Side-chain requirements of a minibinder against a Mut7-C RNAse domain-containing protein

The target was a Mut7-C RNAse domain-containing protein from Candidatus Bathyarchaeota.

Target sequence: MFSFLDSKRFIADGMLGKLTRWLRILGYDVEFKPYEKDETLLDLAKKTGRILLTSDIELYRRAARKGVNVFLVNGKSEVENLAKISEKLGLKLDVEETRCPKCNFRLKMVSPEEVKDKVPETTLKTYREFWVCTNPECGKVYWQGSHWKKIGKTLKEAKNLVNQVKA

Starting minibinder sequence: QDYEYKPELYEKDGDLIVRLEGRRVGSNLWYALKMELEPDAPPDEIMRAFKYLIAKIEARLYENPGRDDKNVSVEF

The two are predicted to dock like this:
């Protein structure tokens, strides 16, 4: 099945670290350069064709004037932010192929044996599925623990909010 | 121009929150901005985050001199 997630790419301003991680969990390519000056972000967005994500109304207005694709993040919660961006940009709120929330690289599934020295023994006894970031400089290991249940709950809430708006 | 800041650093929902309130000295208007970092972020990254927030708040305060008539904190 061809994924539409690779057709939309983003660059987020430094205020949007949490939204960046959510979108990467959903499988979207989000460049995150915290601490970059606004003019550098605008230039990168224009050069790369990435959609600029910002909660800064002044940066949003400057992006629009420069012909940069931009989305204003102005929800009062992460659920609302996810719902608004999903509705406006047609993004799926389903986790199919997560990108590393830390560094944006793809993840690969690995056996518990491959990560036994990198995770707690109790985790190895509790979970069977593990993923490792393919970035050699990152190498972060993931599994579907209690944090994953919270992620699923938040995504379900965001989907429900999107459905209410469509009605 | 003289500015006054109240920095905060705390953990919430698995993130390290870098929060900065800022105002012009004597003003009743505070702007508040925050960033979410990894909980193991090193001190130099935390300092960079505060410097970044200072620059953002000062830009906002410079562009909005007439907002002193309301005593509210503004967060993104």
């Amino acid at each position: 099945m061809f994924s539409f997630l690779d057709s939309k790419r983003f660059i987020a301003d430094g205020m949007l670290g949490k939204l960046t991680r959510w979108l990467r969990i959903l499988g979207y390519d989000v460049e995150f350069k915290p601490y970059e000056k606004d003019e550098t972000l605008l230039d990168l967005a224009k050069k790369t064709g990435r959609i600029l994500l910002t909660s800064d109304i002044e940066l949003y207005r400057r992006a629009a004037r420069k012909g940069v694709n931009v989305f204003l993040v102005n929800g009062k919660s992460e659920v609302e932010n996810l719902a608004k961006i999903s509705e406006k940009l047609g993004l799926k709120l389903d986790v199919e192929e997560t990108r590393c929330p830390k560094c944006n690289f793809r993840l690969k599934m690995v056996s518990p044996e491959e990560v036994k020295d990198k995770v707690p023994e109790t985790t190895l006894k509790t979970y069977r599925e593990f993923w490792v970031c393919t970035n050699p400089e990152c190498g972060k290991v993931y599994w579907q623990g209690s944090h994953w249940k919270k992620i699923g709950k938040t995504l379900k809430e965001a989907k429900n909010l999107v459905n209410q708006v469509k009605a | 121009q003289d500015y006054e800041y109240k920095p905060e650093l705390y953990e919430k929902d698995g993130d390290l929150i870098v929060r900065l309130e800022g105002r012009r000295v004597g003003s009743n208007l505070w702007y508040a901005l925050k960033m979410e970092l990894e909980p193991d972020a090193p001190p130099d990254e935390i300092m960079r985050a505060f410097k970044y927030l200072i620059a953002k708040i000062e830009a906002r305060l410079y562009e909005n001199p007439g907002r002193d008539d309301k005593n509210v904190s503004v967060e993104f």

All structures and binding outcomes described here were computational estimates, and none was measured in an experiment.

The first round made the swap D15I in the binder's second strand, where the aspartate had formed salt bridges with target K18 and R21. According to the model, binding moved downward relative to the starting design, which remained the lead. The variant could not be placed reliably on the target. Isoleucine has no charge to offer two basic side chains, so the loss of the salt bridges was the likely cause.

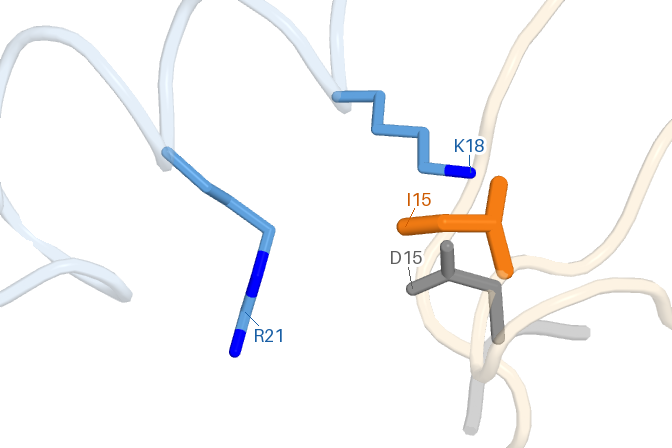
D15I beside target K18 and R21, with the old side chain in gray, the new one in orange and the target's residues in blue. Here and below, any dashes link polar atoms that lie close in one sampled model; the text goes by what most predictions agree on, which may be fewer bonds.

Round two tested E45Y in the binder's first helix, replacing a glutamate that both hydrogen-bonded to target Y35 and lay against it. The swap was predicted to disfavor binding and was dropped. No dependable bound arrangement emerged. Although two tyrosines can stack, the result suggested that target Y35 was better served here by a carboxylate, a strong hydrogen-bond acceptor, than by another bulky ring.

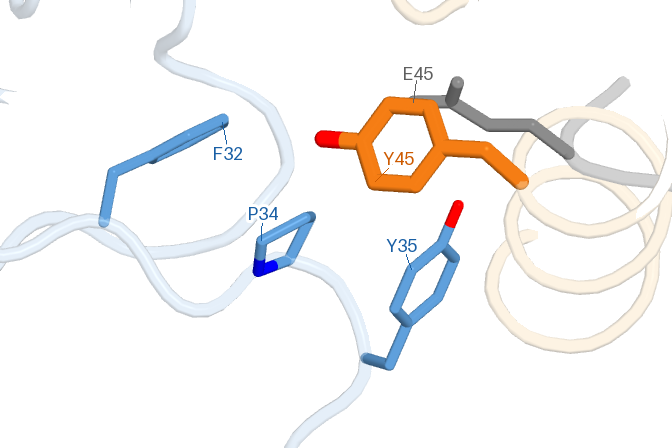
E45Y with target F32, P34 and Y35.

Round three moved one helical turn along to A49E, where the binder's alanine also rested against target Y35. With this swap, the binder was expected to engage the target far less readily, and the alanine stayed. The model could not settle on a complex. A methyl group fits where little else can, and a longer, charged side chain may have crowded the target's ring or been shielded from water without a compensating partner.

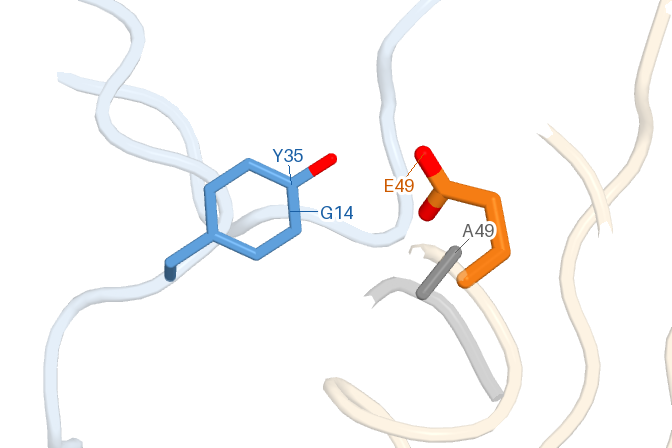
A49E with target G14 and Y35.

Round four combined D15E+E45D+R48Y. Binder D15 had paired with target K18 and R21, while binder E45 and R48 both contacted target Y35. In the presence of these swaps, predicted binding appeared diminished, and the starting design was retained. The new contacts could not be assigned with confidence. Both acidic swaps preserved charge while altering reach, which may have mattered, but their effects could not be separated from the replacement of the arginine.

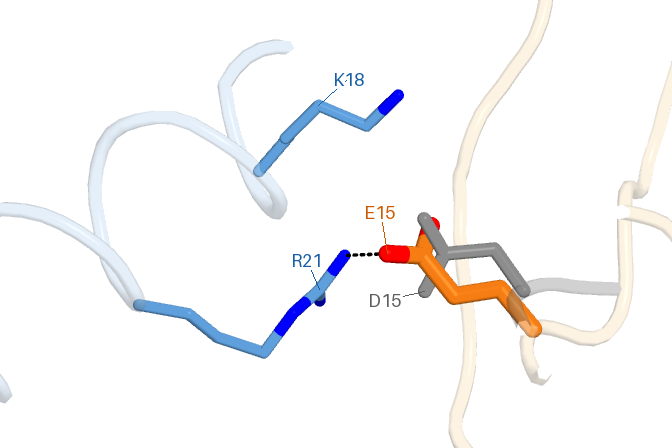
D15E with target K18 and R21.

Round five introduced K12E in the binder's first strand, at a lysine with no persistent target contact. The swap pushed computed binding upward, and the variant became the current lead. The glutamate made no lasting contact either, so direct interactions did not explain the gain. One possibility was a longer-range electrostatic benefit, since the charge reversal lay close in sequence to binder D15, which faced basic target residues.

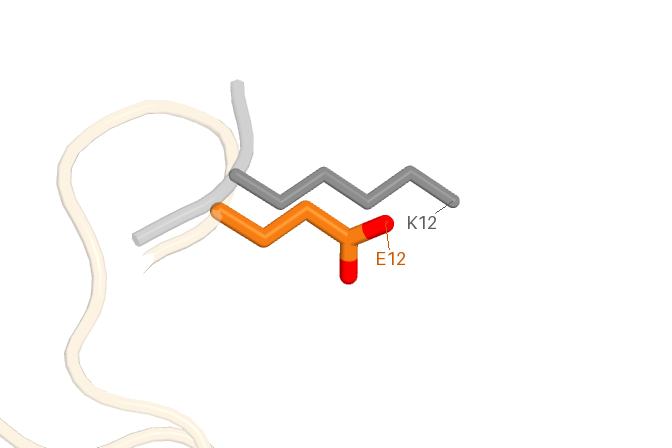
K12E, with no target residue near enough to be drawn.

Round six added K6R+L33A+E63L to that lead. Binder K6 had no regular partner on the target, L33 in the third strand lay against target M15, and E63 in the first helix sat near the like charge of target E58. Under these swaps, predicted affinity went up sharply, and all three were carried forward with K12E.

In the new complex, binder R6 still lacked a stable contact, A33 only grazed target M15, and L63 rested against target E58. Elsewhere, binder F76 gained contact with target D56, and binder A49 lost its contact with target Y35. Relief of charge repulsion was a plausible explanation, because leucine can lie along the carbon portion of a glutamate without opposing its charge. The smaller residue at position 33 might also have let the surfaces settle together, but no swap was tested alone.

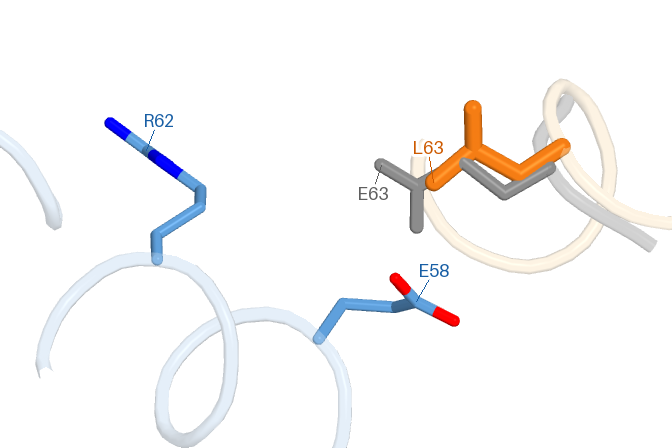
E63L with target E58 and R62.

Round seven tried L29V in the binder's third strand, where the leucine made no sustained target contact. Modelled binding moved neither up nor down to any clear degree, and the current lead was kept. The valine likewise had no regular partner, consistent with a position that could accept a smaller hydrophobic residue without disturbing the interface.

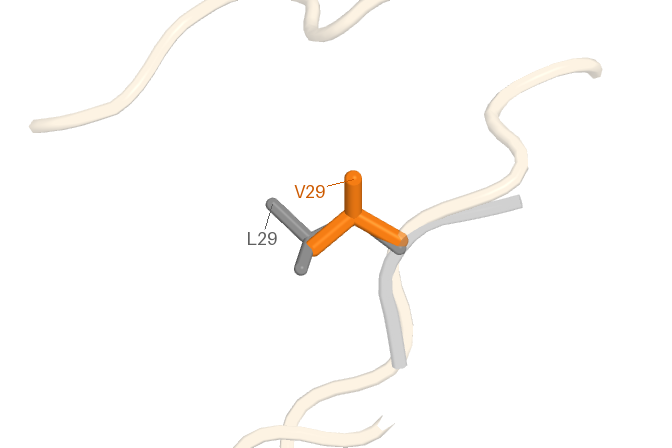
L29V, with no target residue close enough to show.

Round eight made the swap F76L at the binder's C-terminus, whose ring lay against target M15 and D56 in the current lead. The change disfavored binding in the prediction and was not retained. Leucine still reached target M15 but no longer met D56, and binder M35 also lost its contact with target M15. The broad aromatic ring probably bridged this part of the surface and supported neighboring packing in a way that the smaller, branched side chain could not.

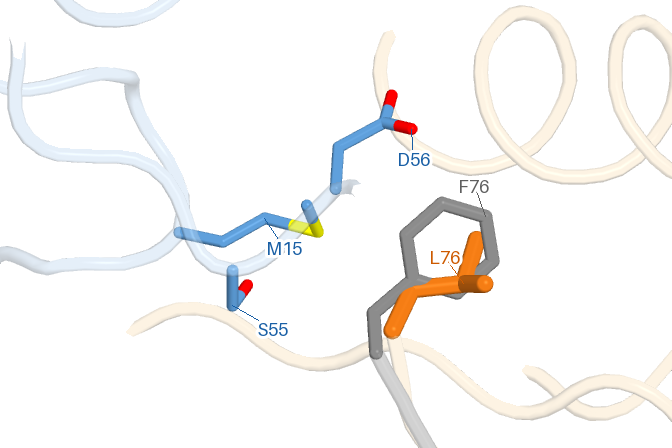
F76L with target M15, S55 and D56.

Round nine examined E45P, again replacing the binder glutamate that hydrogen-bonded to target Y35. Carrying the proline, the binder was predicted to bind less readily than the current lead, so the glutamate stayed. P45 made only glancing contact with target Y35. Proline can distort a helix, but since tyrosine had also been unfavorable here, loss of the glutamate's hydrogen bond was the simpler shared explanation.

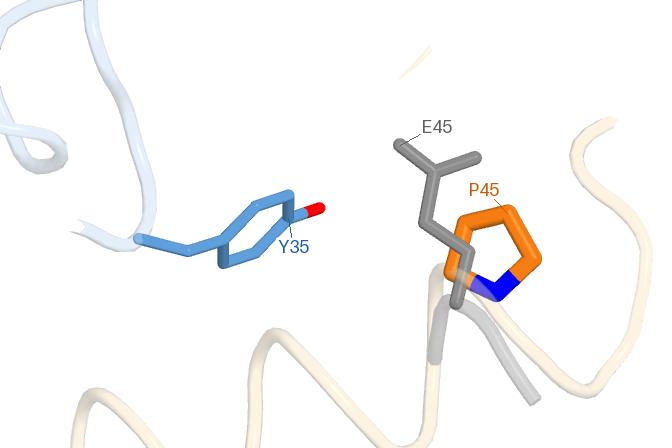
E45P with target Y35.

Round ten tested K34A, shortening a lysine in the binder's third strand that only brushed target M15. With alanine present, computed binding appeared essentially unaffected, and the swap was not adopted. A34 kept the same marginal contact, while binder M35 ceased to lie against target M15. The lysine therefore seemed dispensable. The result also suggested that losing this particular M35 contact was not enough to account for the decline with F76L.

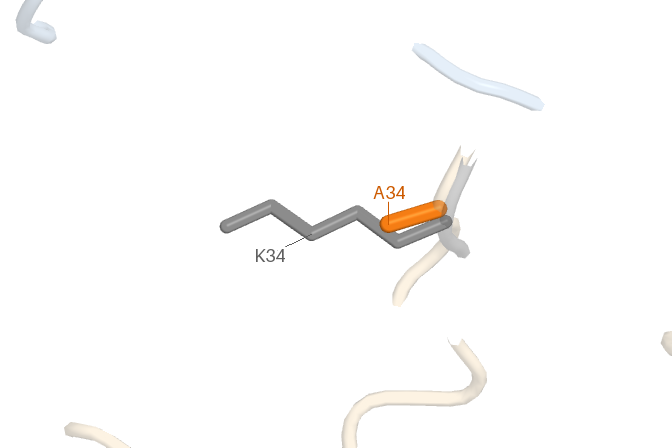
K34A, with no target residue within drawing distance.

Round eleven combined A33W+K34I+L63K. Binder A33 and K34 had skimmed target M15, and binder L63 had leaned on target E58. Together the swaps pushed predicted binding steeply downward, and they were discarded. The binder shifted on the target, with W33 now pressed against target M15 and D56, I34 still scarcely meeting M15, and K63 just reaching target R62. Binder N64 gained a hydrogen bond to target E58, but binder F76 lost both target M15 and D56, and binder M35 lost M15.

The tryptophan had thus taken over the partners of binder F76, suggesting that bulk at position 33 displaced existing packing. The lysine formed no salt bridge with target E58 despite its complementary charge. Either change could have contributed, and the isoleucine could not be excluded.

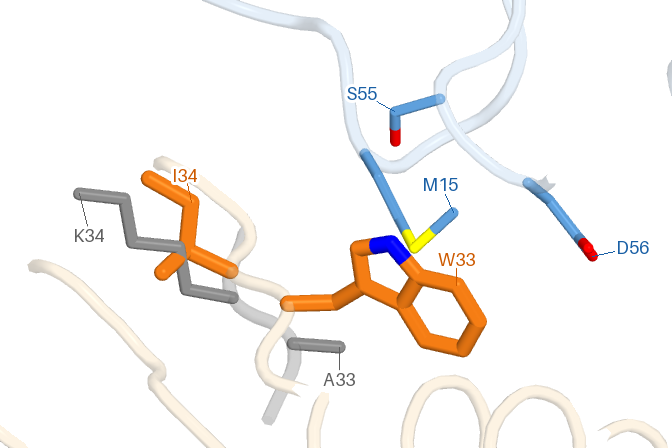
A33W+K34I with target M15, S55 and D56.

Round twelve introduced D15Q+K34W+E36Q. In the current lead, binder D15 paired with target R21, K34 lightly touched target M15, and binder E36 hydrogen-bonded to the backbone of target G17 and K18. Under this combination, expected affinity fell a long way, and the lead was unchanged. No trustworthy complex was obtained. Neutralizing two acids facing a basic patch probably weakened attraction, and an amide accepts backbone hydrogen bonds less strongly than a carboxylate, although the added tryptophan may also have interfered.

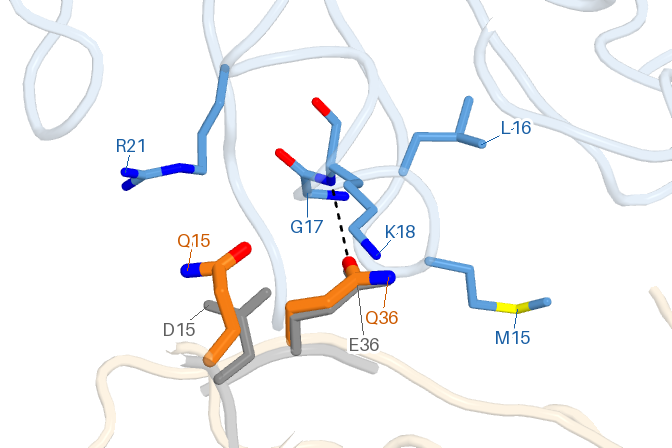
D15Q+E36Q with target M15, L16, G17, K18 and R21.

Round thirteen made the single swap M35R in the binder's third strand, where methionine nestled against target G14, M15 and Y35. In the model, binding moved far below that of the current lead, and the methionine was kept. The variant's position on the target was uncertain. A flexible, nonpolar methionine can mold itself to such a surface, whereas arginine would presumably have forced a large charged group into it.

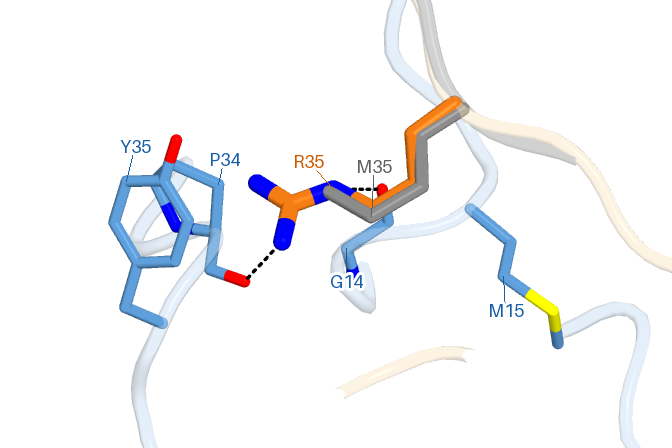
M35R with target G14, M15, P34 and Y35.

Round fourteen tested E36Q+E45Y+L53M. The original binder residues had, respectively, bonded to the backbone of target G17 and K18, bonded to target Y35, and sat against target M15. The set strongly disfavored predicted binding and was set aside, leaving no reliable structure to inspect. E45Y had already been unfavorable alone, and E36Q had appeared in another unfavorable set, so the loss of the two carboxylates was a reasonable suspect. The effect of L53M remained unresolved.

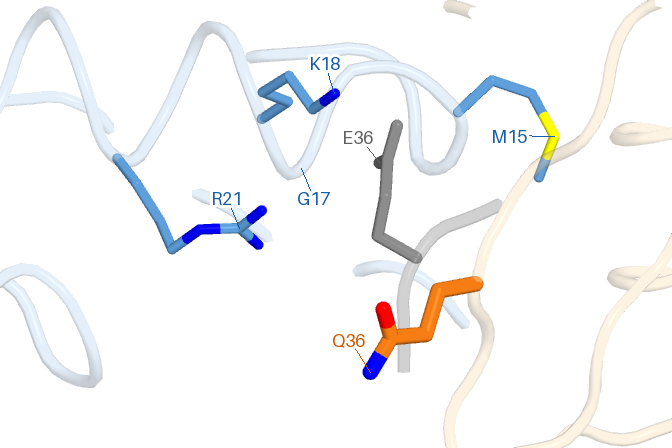
E36Q with target M15, G17, K18 and R21.

Round fifteen turned to Y52I in the binder's first helix. The tyrosine had hydrogen-bonded to the backbone of target G14 while lying against both G14 and target Y35. Bearing isoleucine, the binder was computed to bind much less readily, and the swap was rejected. The model found no convincing placement for it. Isoleucine lacks both the hydroxyl and the flat ring, so polar anchoring and packing were probably lost together.

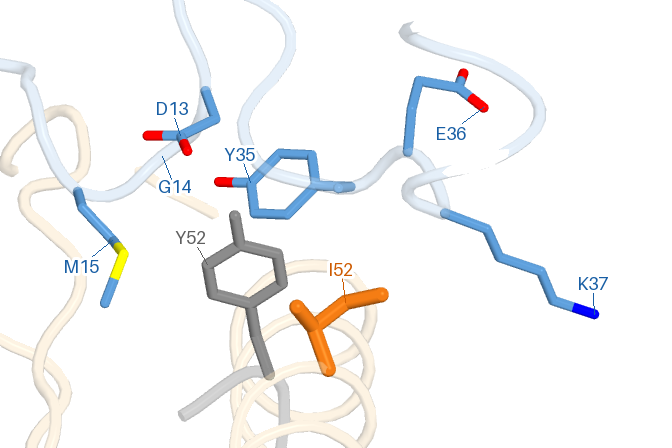
Y52I with target D13, G14, M15, Y35, E36 and K37.

Round sixteen combined K34R+M35I+E45M. Binder K34 had been in slight contact with target M15, M35 had fitted against target G14, M15 and Y35, and E45 had bonded to that same tyrosine. In the presence of the three swaps, modelled binding appeared greatly diminished, and the current lead stood. The bound geometry was too uncertain to interpret. Removal of the glutamate fitted the earlier results at position 45, and a stiffer, branched isoleucine may have substituted poorly for methionine, but neither effect was isolated.

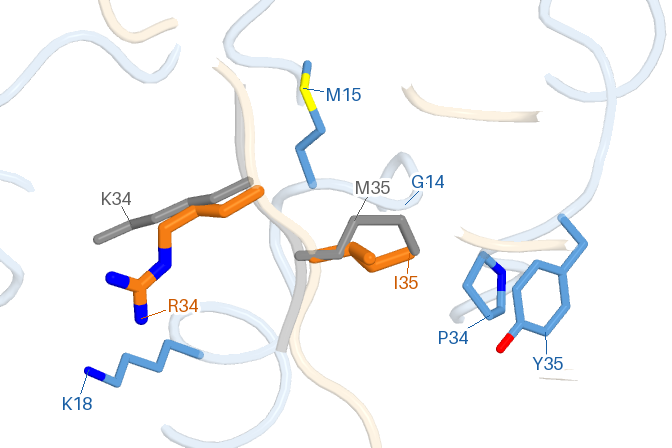
K34R+M35I with target G14, M15, K18, P34 and Y35.

Round seventeen introduced D15E+R60H+F76W. Binder D15 had formed a salt bridge with target R21, R60 had lain along target E58, and F76 had covered target M15 and D56. Overall, the swaps pushed predicted binding far downward, and none was kept. Binder E15 formed salt bridges with both target K18 and R21 and also rested against R21, while binder H60 and N64 each hydrogen-bonded to target E58. Binder W76, however, held no stable contact. As with F76L, lost packing at the C-terminus may have been costly, and the added polar contacts did not rescue the combination.

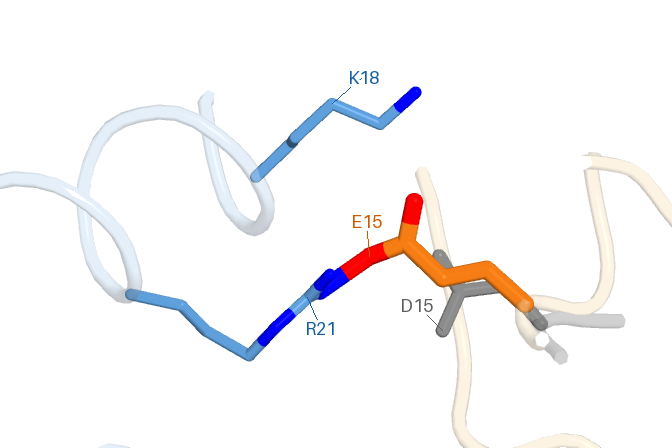
D15E shown alongside target K18 and R21.

The best design overall was the lead established in round six, carrying K6R+K12E+L33A+E63L. Its predicted binding was far better than that of the starting design, and its interface was modelled with confidence.

Final minibinder sequence: QDYEYRPELYEEDGDLIVRLEGRRVGSNLWYAAKMELEPDAPPDEIMRAFKYLIAKIEARLYLNPGRDDKNVSVEF

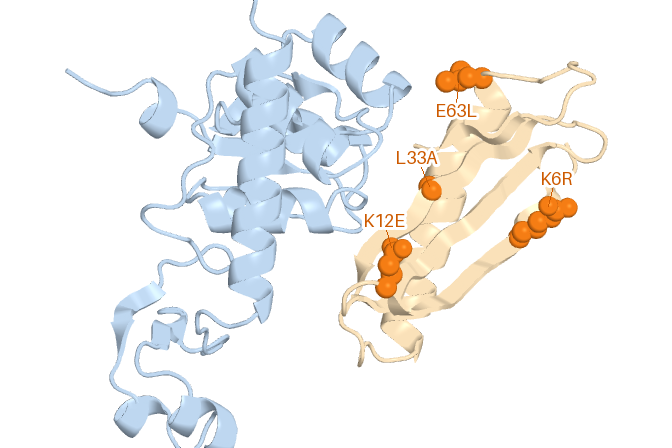
The whole final complex, with the target in pale blue, the binder in pale orange and the side chains of K6R+K12E+L33A+E63L as orange spheres.

Taken together, the predictions favored a binder that covered target G14, M15 and Y35 with closely fitting nonpolar and aromatic side chains. Single swaps supported methionine at binder position 35, a hydrogen-bonding tyrosine at 52, and phenylalanine at 76, which also reached target D56. Around this center they favored binder acids, with D15 facing target R21, E45 bonding to target Y35 and, on less direct evidence, E36 meeting the backbone of target G17 and K18. The final interface also included salt bridges from binder D13 to target K18 and from binder K56 to target D38 and D56, and packing by binder R48, L53 and R60, although none of these was tested alone.

The predicted gains came from glutamate at binder position 12 and from a combination that put arginine at 6, a small residue at 33 and an uncharged leucine at 63, beside target E58. The predictions argued against arginine at 35, glutamate at 49, removal of the interface acids and replacement of either aromatic anchor. More tentatively, they disfavored bulk at position 33 and an acid facing target E58.